# A nanobody against a bacterial DUF427 domain-containing protein

Target sequence: MTLELDVSEVSMSSGQSQDVPTEVSHKRVRAYLRGGLVADTRRPVLVWEHQHYPTYYLPAEDVLARLEPTGATRRSGRLGDGTVYDVRAGEAVAEAAAIGYPESPVPELRGLVRIAWEAMDHWFEEDEPVYVHPRDPHKRVDVLASSRHVVVRIGDVVVADSHRPHILFETGLPPRYYLPITDVRIDLLRPSDHRTQCPYKGTASYWDVVIGDTEHAGIVWSYPVPLPESQKIAGLACFYDERVDITVDGEPQQRPRTPFSPAS

Starting nanobody, numbered sequentially along the chain: QVQLVESGGGLVQPGGSLRLSCAASGFIFGYLIMYWVRQAPGKGPEWLSHMLILDGSTKYTDSVKGRFTISRDNAKNTLYLQMNSLKPDDTAVYYCVAIDPNKLDGEYWGQGTQVTVSS

Here is the predicted structure of the unmutated complex.
Amino acid sequence: MTLELDVSEVSMSSGQSQDVPTEVSHKRVRAYLRGGLVADTRRPVLVWEHQHYPTYYLPAEDVLARLEPTGATRRSGRLGDGTVYDVRAGEAVAEAAAIGYPESPVPELRGLVRIAWEAMDHWFEEDEPVYVHPRDPHKRVDVLASSRHVVVRIGDVVVADSHRPHILFETGLPPRYYLPITDVRIDLLRPSDHRTQCPYKGTASYWDVVIGDTEHAGIVWSYPVPLPESQKIAGLACFYDERVDITVDGEPQQRPRTPFSPAS
Amino acid sequence: QVQLVESGGGLVQPGGSLRLSCAASGFIFGYLIMYWVRQAPGKGPEWLSHMLILDGSTKYTDSVKGRFTISRDNAKNTLYLQMNSLKPDDTAVYYCVAIDPNKLDGEYWGQGTQVTVSS
Repeated sequence: MTLELDVSEVSMSSGQSQDVPTEVSHKRVRAYLRGGLVADTRRPVLVWEHQHYPTYYLPAEDVLARLEPTGATRRSGRLGDGTVYDVRAGEAVAEAAAIGYPESPVPELRGLVRIAWEAMDHWFEEDEPVYVHPRDPHKRVDVLASSRHVVVRIGDVVVADSHRPHILFETGLPPRYYLPITDVRIDLLRPSDHRTQCPYKGTASYWDVVIGDTEHAGIVWSYPVPLPESQKIAGLACFYDERVDITVDGEPQQRPRTPFSPAS
Repeated sequence: QVQLVESGGGLVQPGGSLRLSCAASGFIFGYLIMYWVRQAPGKGPEWLSHMLILDGSTKYTDSVKGRFTISRDNAKNTLYLQMNSLKPDDTAVYYCVAIDPNKLDGEYWGQGTQVTVSS
């Protein structure tokens, strides 16, 4: 018989803060379901239920769609007992798509509702679409032109060699090297149907790298039309660090170079 | 329906190796932040390692650094934990945990797989 762990309580046992940080955002946030405006607020609350990114909690009075209780309750040790709702915008219904914590031990959550990101068709911060999750106001992305010499290898094969990378520096992450496509062995690239989205960079396209009979799937990505704050990486190629060997000015780069310490 | 399924646990002698797998379904795998967590009998859970699946960034707790390696296979929507130089103190139930920004809940847990390190 295994002990069933409360998701929020497990995070606390790893040395993470027991607090649930919250911050009122000054951004206008809107959410839509099949063309219907579900929520429109100028006082969204950013809530860090974990260290990696925030979620939006919205004042219930700013949810314009009808919230219909499902009868289900979700327990969270840190957030309390949550009431689960269907979200109805006219004829459109997103089932079990929202949750509120009216008696939360986190006082800032009382009177707020979280709507599942995937349950809405579109989310906006001001008049700009936002994907995947809210932008974290404490995360910075710098894209800087550089003359450092970046060489990328898979095994003993050089797949990219550049003296003109754009280096992306992101809070809490290792540097990423975006290389002009003309410095990449494009004869080895095969397009992939894989796509991902990032709230800071936009939509990534992917390529496989084929060397002889060996295929390295999805190892290269690029943002052909990045979001404005990342526009310098437009059309540049980036390789996954853990599946390639990268040298910068002749110095090998360590693959697992992420902070080991908590954000405390 | 979302699901995380761990496998690869078992009995191994001290100094041995095991590779754990965690198959994820019902997620957009590239958006996940995935963790390995273990819980020994009578102890609280210990967060061992995580990976931001999108860019492959990793972090390890000191007790497993250099012995355990987290990796993934995006084509199979699967996270791995390669455990080397196993010690009796590594005996625990090992859980895979996913954080999905698209979902209503914050964290999703697998059912766990038992690892026993004993002579």

All structures and binding changes here are computed predictions, not experimental observations.

## CDR2

The first mutant changes binder aspartate 55 to asparagine and threonine 58 to serine. Asp55 forms a salt bridge with target Arg176, and Thr58 a backbone hydrogen bond with target Thr258. Predicted call: reduces binding, so the starting design remains the current lead. Asn55 keeps only a backbone hydrogen bond to Arg176, and Ser58 has no stable contact. Either loss could be responsible.

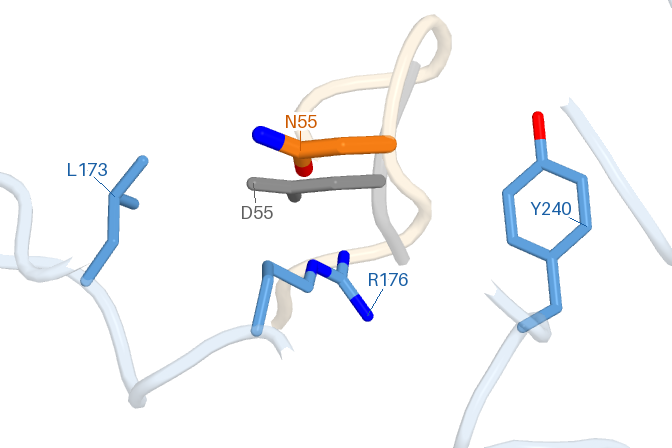
Aspartate 55 to asparagine near target Leu173, Arg176 and Tyr240, with the old side chain gray, the new one orange and target residues blue. These views use one predicted model apiece and draw its polar contacts as dashes; the text follows the consensus of the predictions, so the two can differ.

Next is serine 57 to tyrosine, where the serine only grazes target Leu173, Pro174 and Arg176. Predicted binding goes up, and this mutant becomes the current lead. The binder shifts and the ring rests against target His52 and Leu173, probably burying surface that serine leaves open.

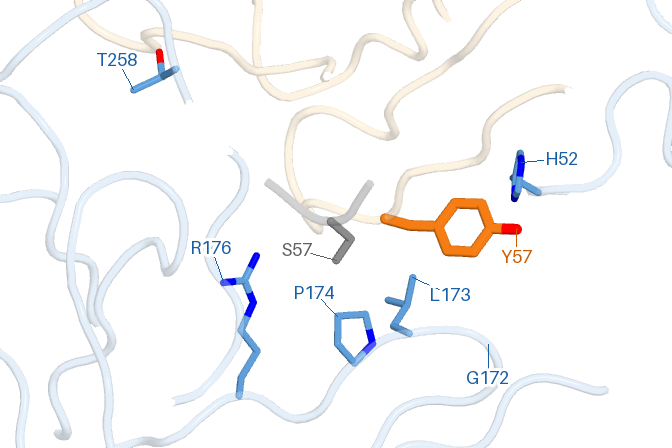
Serine 57 to tyrosine near target His52, Leu173 and Arg176.

Leucine 52 to serine replaces a side chain lying against target His52. In the model, this seems to hurt binding badly. No reliable binding arrangement emerges, perhaps because a small polar group cannot replace leucine's hydrophobic packing.

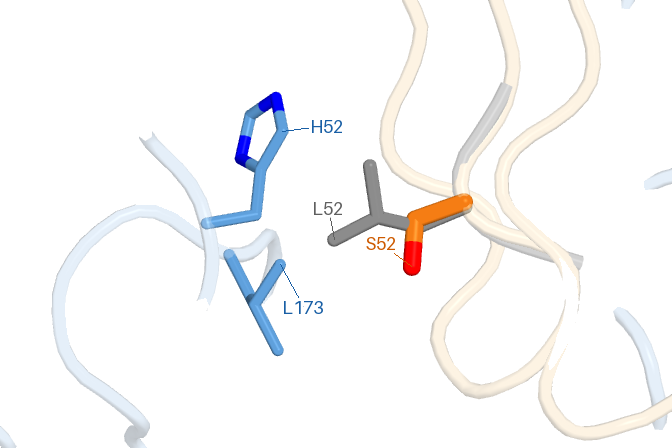
Leucine 52 to serine, laid onto the earlier pose, with target His52 and Leu173.

## CDR1 with neighboring loops

This mutant pairs isoleucine 33 to serine with asparagine 102 to isoleucine. Ile33 contacts target His52 and Tyr53, while Asn102 in CDR3 makes backbone hydrogen bonds with target Trp117 and Glu118. Once both are in, affinity is expected to be much lower. The binder cannot be placed with confidence, and the two effects cannot be separated.

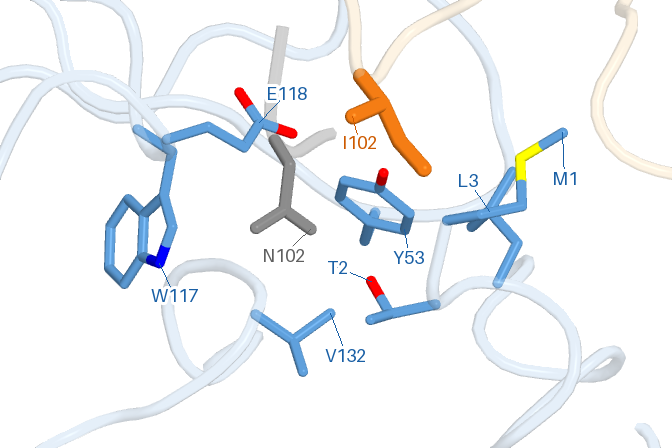
Asparagine 102 to isoleucine near target Trp117, Glu118 and Val132.

Tyrosine 35 to aspartate alters a residue that touches target Val7. The binder bearing it falls far below the current lead in predicted binding. Its placement becomes uncertain; a short, charged side chain is probably a poor partner for valine.

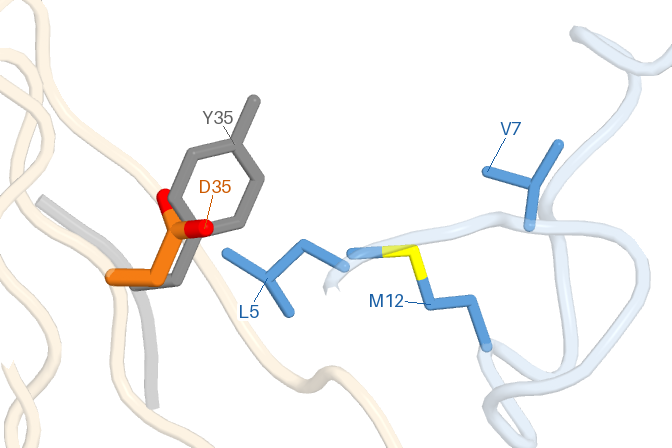
Tyrosine 35 to aspartate near target Leu5, Val7 and Met12.

Tyrosine 31 to phenylalanine removes just a hydroxyl. The tyrosine contacts target Val132, Thr196 and Gln197 and hydrogen-bonds to the Gln197 backbone. With this mutation, binding would probably be severely compromised. The model finds no dependable pose, suggesting that the hydroxyl helps seat this version of the binder.

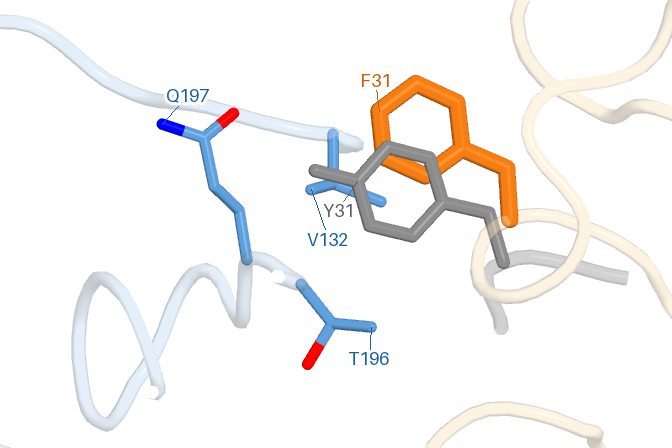
Tyrosine 31 to phenylalanine with target Val132, Thr196 and Gln197.

Tyrosine 35 to tryptophan comes with leucine 54 to threonine. The old residues touch target Val7 and Thr196, respectively. Predicted call: reduces binding. The binder moves, neither replacement holds a contact, and binder Tyr57 leaves target Leu173. Lost packing is a plausible cause, though neither mutation is isolated.

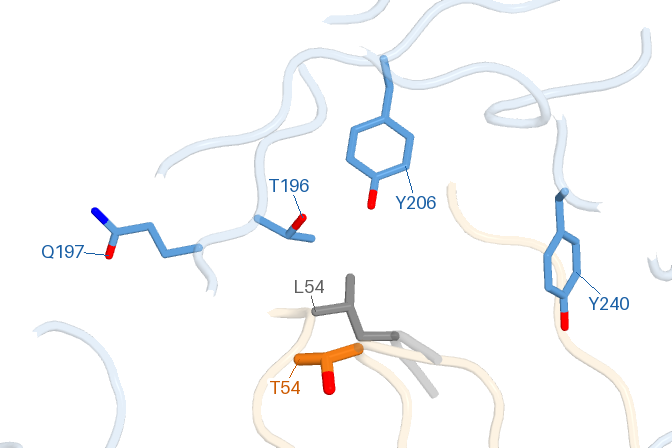
Leucine 54 to threonine near target Thr196, Gln197 and Tyr240.

## CDR3 and CDR2

Leucine 104 to phenylalanine changes a CDR3 residue nestled among target Ala97, Ala98, Ile99, Arg114 and Ala116. Computed binding goes down. The ring reaches target Val84, but the pose changes and contacts with target Arg74 and Arg114 disappear, as does the hydrogen bond between binder His50 and target His52. The patch may be too tight for a ring.

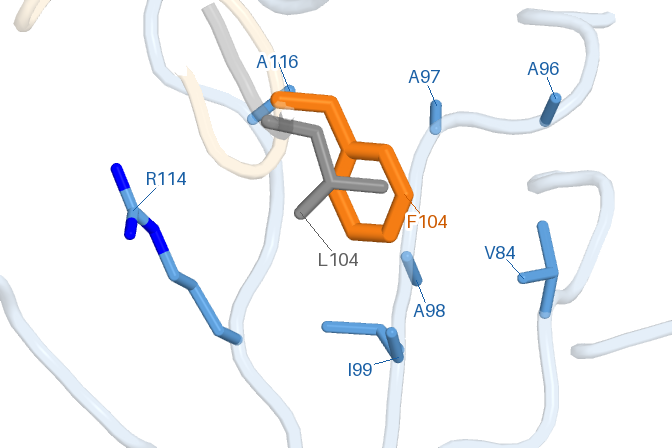
Leucine 104 to phenylalanine among target Val84, Ala97, Ile99 and Ala116.

The next mutant combines leucine 54 to arginine and asparagine 102 to arginine. Leu54 touches target Thr196, and Asn102 pairs with the backbone of target Trp117 and Glu118. The combination seems to help predicted binding and becomes the current lead. In a shifted pose, Arg54 adds packing against target Cys198 and hydrogen bonds to target Gln197 and Tyr240. Arg102 keeps the backbone pairing, lies along target Trp117 and Val132, and forms a salt bridge with Glu118. Arginine's long stem and charged tip may suit both sites, but the credit cannot be divided.

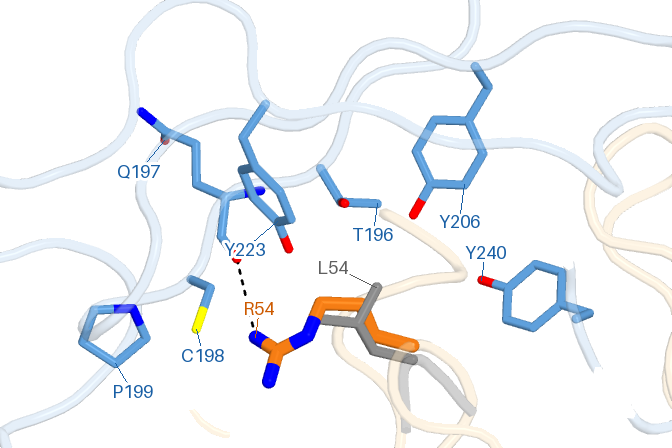
Leucine 54 to arginine near target Thr196, Gln197, Cys198 and Tyr240.

Tyrosine 57 to serine, a reversion, accompanies leucine 104 to isoleucine. Tyr57 rests on target His52 and Leu173, and Leu104 on the patch around target Ile99. Once both are in, modelled affinity is higher, making this the current lead. Ser57 hydrogen-bonds to His52, while Ile104 keeps the patch except for Arg114. The binder resettles, gaining contacts with target Val7, His50 and Gln51. Its Tyr31 lets go of target Thr196 and Gln197, so that hydrogen bond is not always needed. The gain may come from the overall fit rather than either side chain.

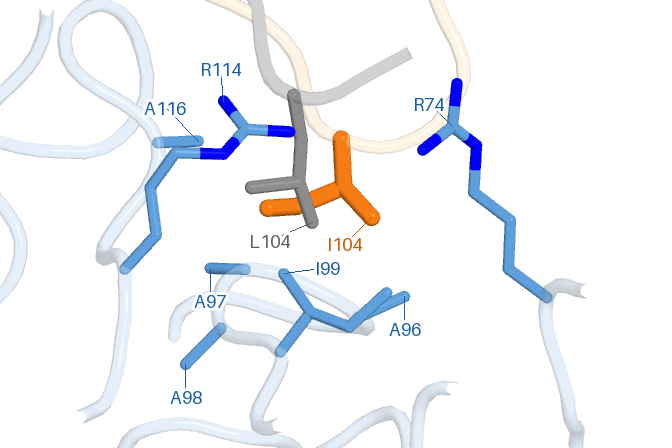
Leucine 104 to isoleucine among target Ala97, Ala98, Ile99 and Ala116.

## CDR2 and CDR1

Leucine 52 to alanine shortens a side chain that now touches both target His52 and Tyr53. This mutant is predicted to underperform the current lead by a wide margin. Alanine reaches only His52, and as the binder moves, its Tyr35 and Ile99 lose target Val7. As with serine, too little bulk is the likely problem.

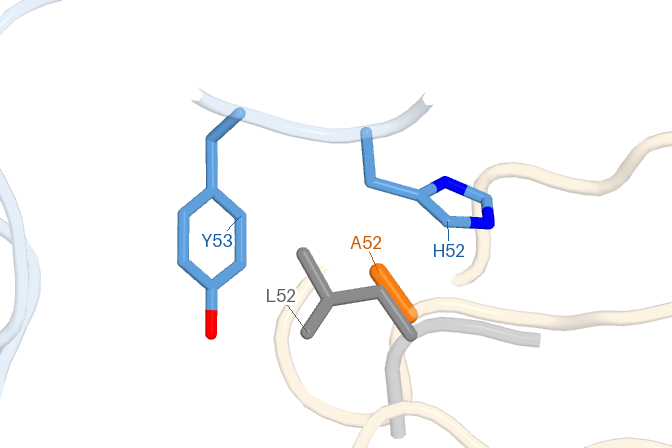
Leucine 52 to alanine beside target His52 and Tyr53.

Tyrosine 35 to arginine is paired with aspartate 55 to glutamate. Tyr35 touches target Val7; Asp55 now sits against target Leu173, near the like-charged Glu170. With both mutations, binding would probably be greatly compromised. Glu55 gains a salt bridge to target Lys139, but Arg35 finds no lasting partner and other contacts with target Val7, Val10 and His52 vanish. Losing Tyr35 may be the larger cost, judging from the earlier aspartate mutant.

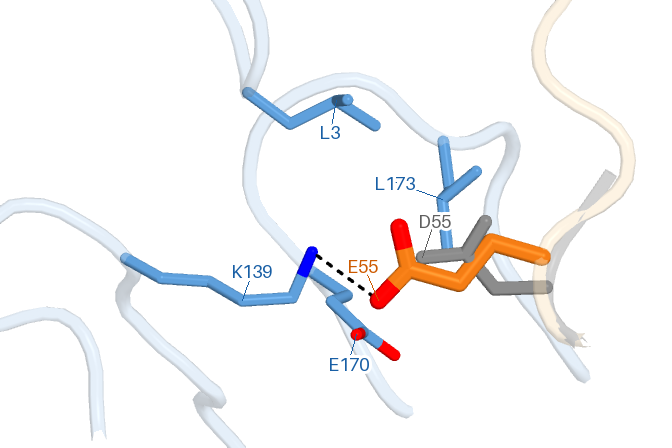
Aspartate 55 to glutamate near target Lys139, Glu170 and Leu173.

Aspartate 55 to arginine reverses the charge next to target Glu170 and Leu173. Predicted call: sharply reduces binding. A salt bridge to Glu170 does form, but the binder shifts and its framework residues Pro45 and Trp47 lose target Leu5 and Val10, respectively. The local contacts do not explain the drop; the distant losses might.

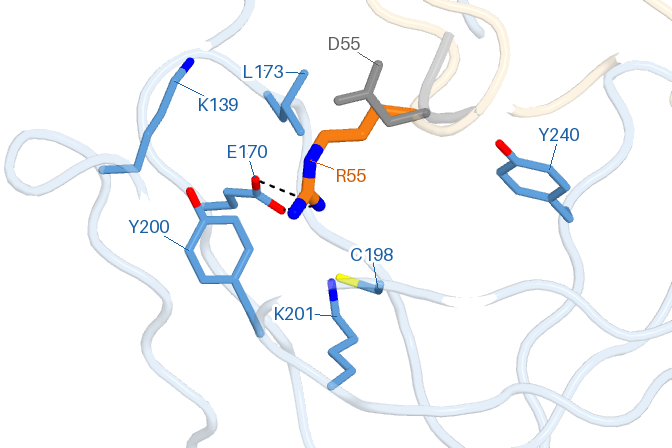
Aspartate 55 to arginine near target Lys139, Glu170 and Leu173.

Glycine 30 to leucine is combined with leucine 52 to alanine. Gly30 has no regular partner, while Leu52 contacts target His52 and Tyr53. Computed binding goes down steeply. Leu30 reaches target Thr196, but Ala52 again loses Tyr53. Since the alanine alone does similar harm, the added contact apparently cannot compensate.

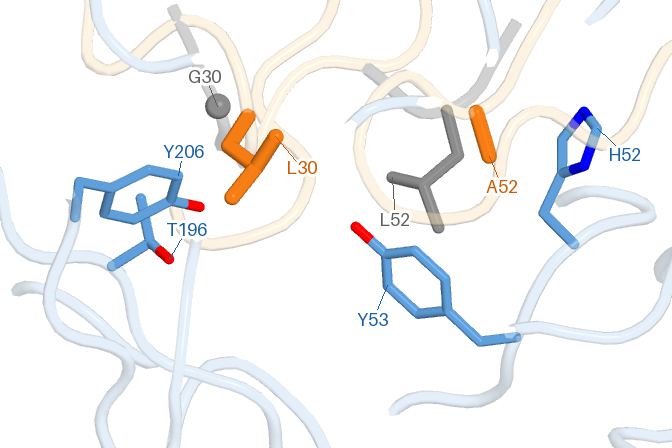
Glycine 30 to leucine and leucine 52 to alanine, with target His52, Tyr53 and Thr196.

Tyrosine 31 to isoleucine replaces a ring whose remaining contact is target Val132. In the model, this seems to hurt binding greatly. Isoleucine only brushes target Tyr53, Val132 and His133, and binder Ile33 and His50 lose contacts at target Gln51 and His52. Phenylalanine also fares poorly here, so tyrosine's reach and polar tip may both matter.

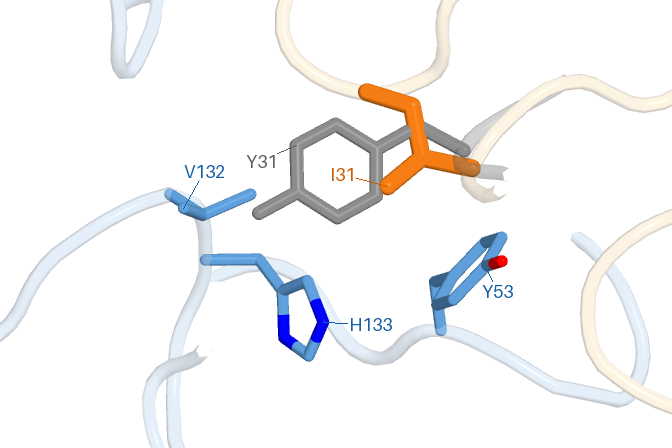
Tyrosine 31 to isoleucine near target Tyr53, Val132 and His133, with the old binder laid onto the new pose.

## CDR3 beside target Glu118

Aspartate 100 to asparagine neutralizes a residue with no consistent target contact. Once it is in, predicted affinity is essentially unchanged, and the current lead stays. Asn100 hydrogen-bonds to target Glu118, and binder Arg102 regains a salt bridge there that the current lead lacks. Such polar contacts may offer little over contact with water.

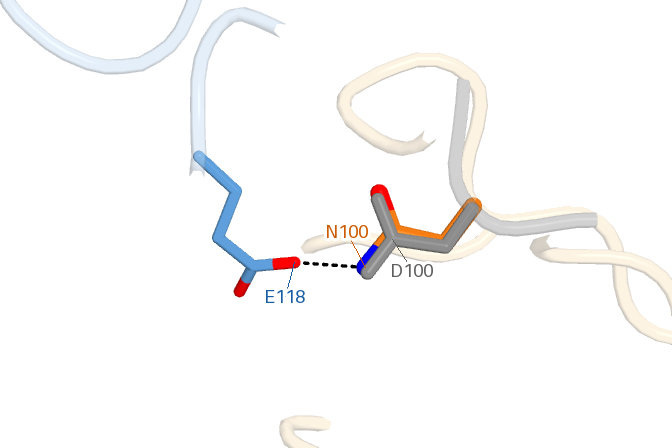
Aspartate 100 to asparagine beside target Glu118.

## What the target wants

The best design carries leucine 54 to arginine, asparagine 102 to arginine and leucine 104 to isoleucine, with serine restored at 57. It is predicted to bind far better than the start, with a confidently modelled interface.

Final sequence: QVQLVESGGGLVQPGGSLRLSCAASGFIFGYLIMYWVRQAPGKGPEWLSHMLIRDGSTKYTDSVKGRFTISRDNAKNTLYLQMNSLKPDDTAVYYCVAIDPRKIDGEYWGQGTQVTVSS

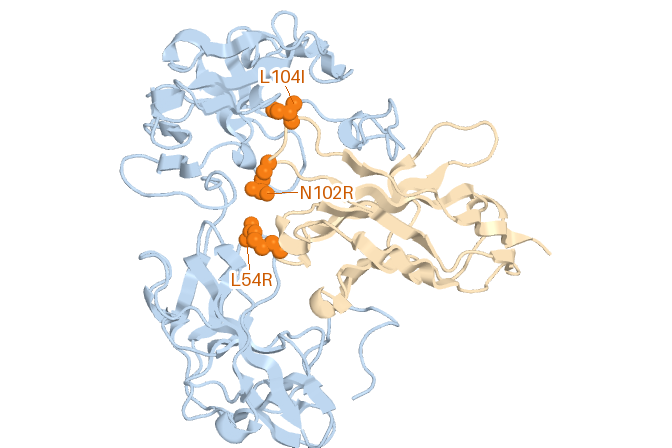
The final complex, target pale blue and binder pale orange, with side chains that differ from the start as orange spheres.

The predictions favor keeping binder Leu52 against target His52 and Tyr53, Tyr31 against target Val132, and Tyr35 against target Val7. Binder Ile33, His50 and Ser57 also gather around target His52, while framework Pro45, Trp47 and Trp109 cover the target's hydrophobic N-terminal stretch.

In CDR3, they favor an aliphatic side chain at 104 for the patch around target Ile99, and arginine at 102, whose backbone pairs with target Trp117 and Glu118. That arginine is supported only together with Arg54, which finally contacts target His133 and Cys198.

They disfavor shrinking Leu52, replacing either CDR1 tyrosine, placing phenylalanine at 104 and reversing the charge of Asp55. A new salt bridge or hydrogen bond does not by itself promise better predicted binding, especially when packing elsewhere is lost.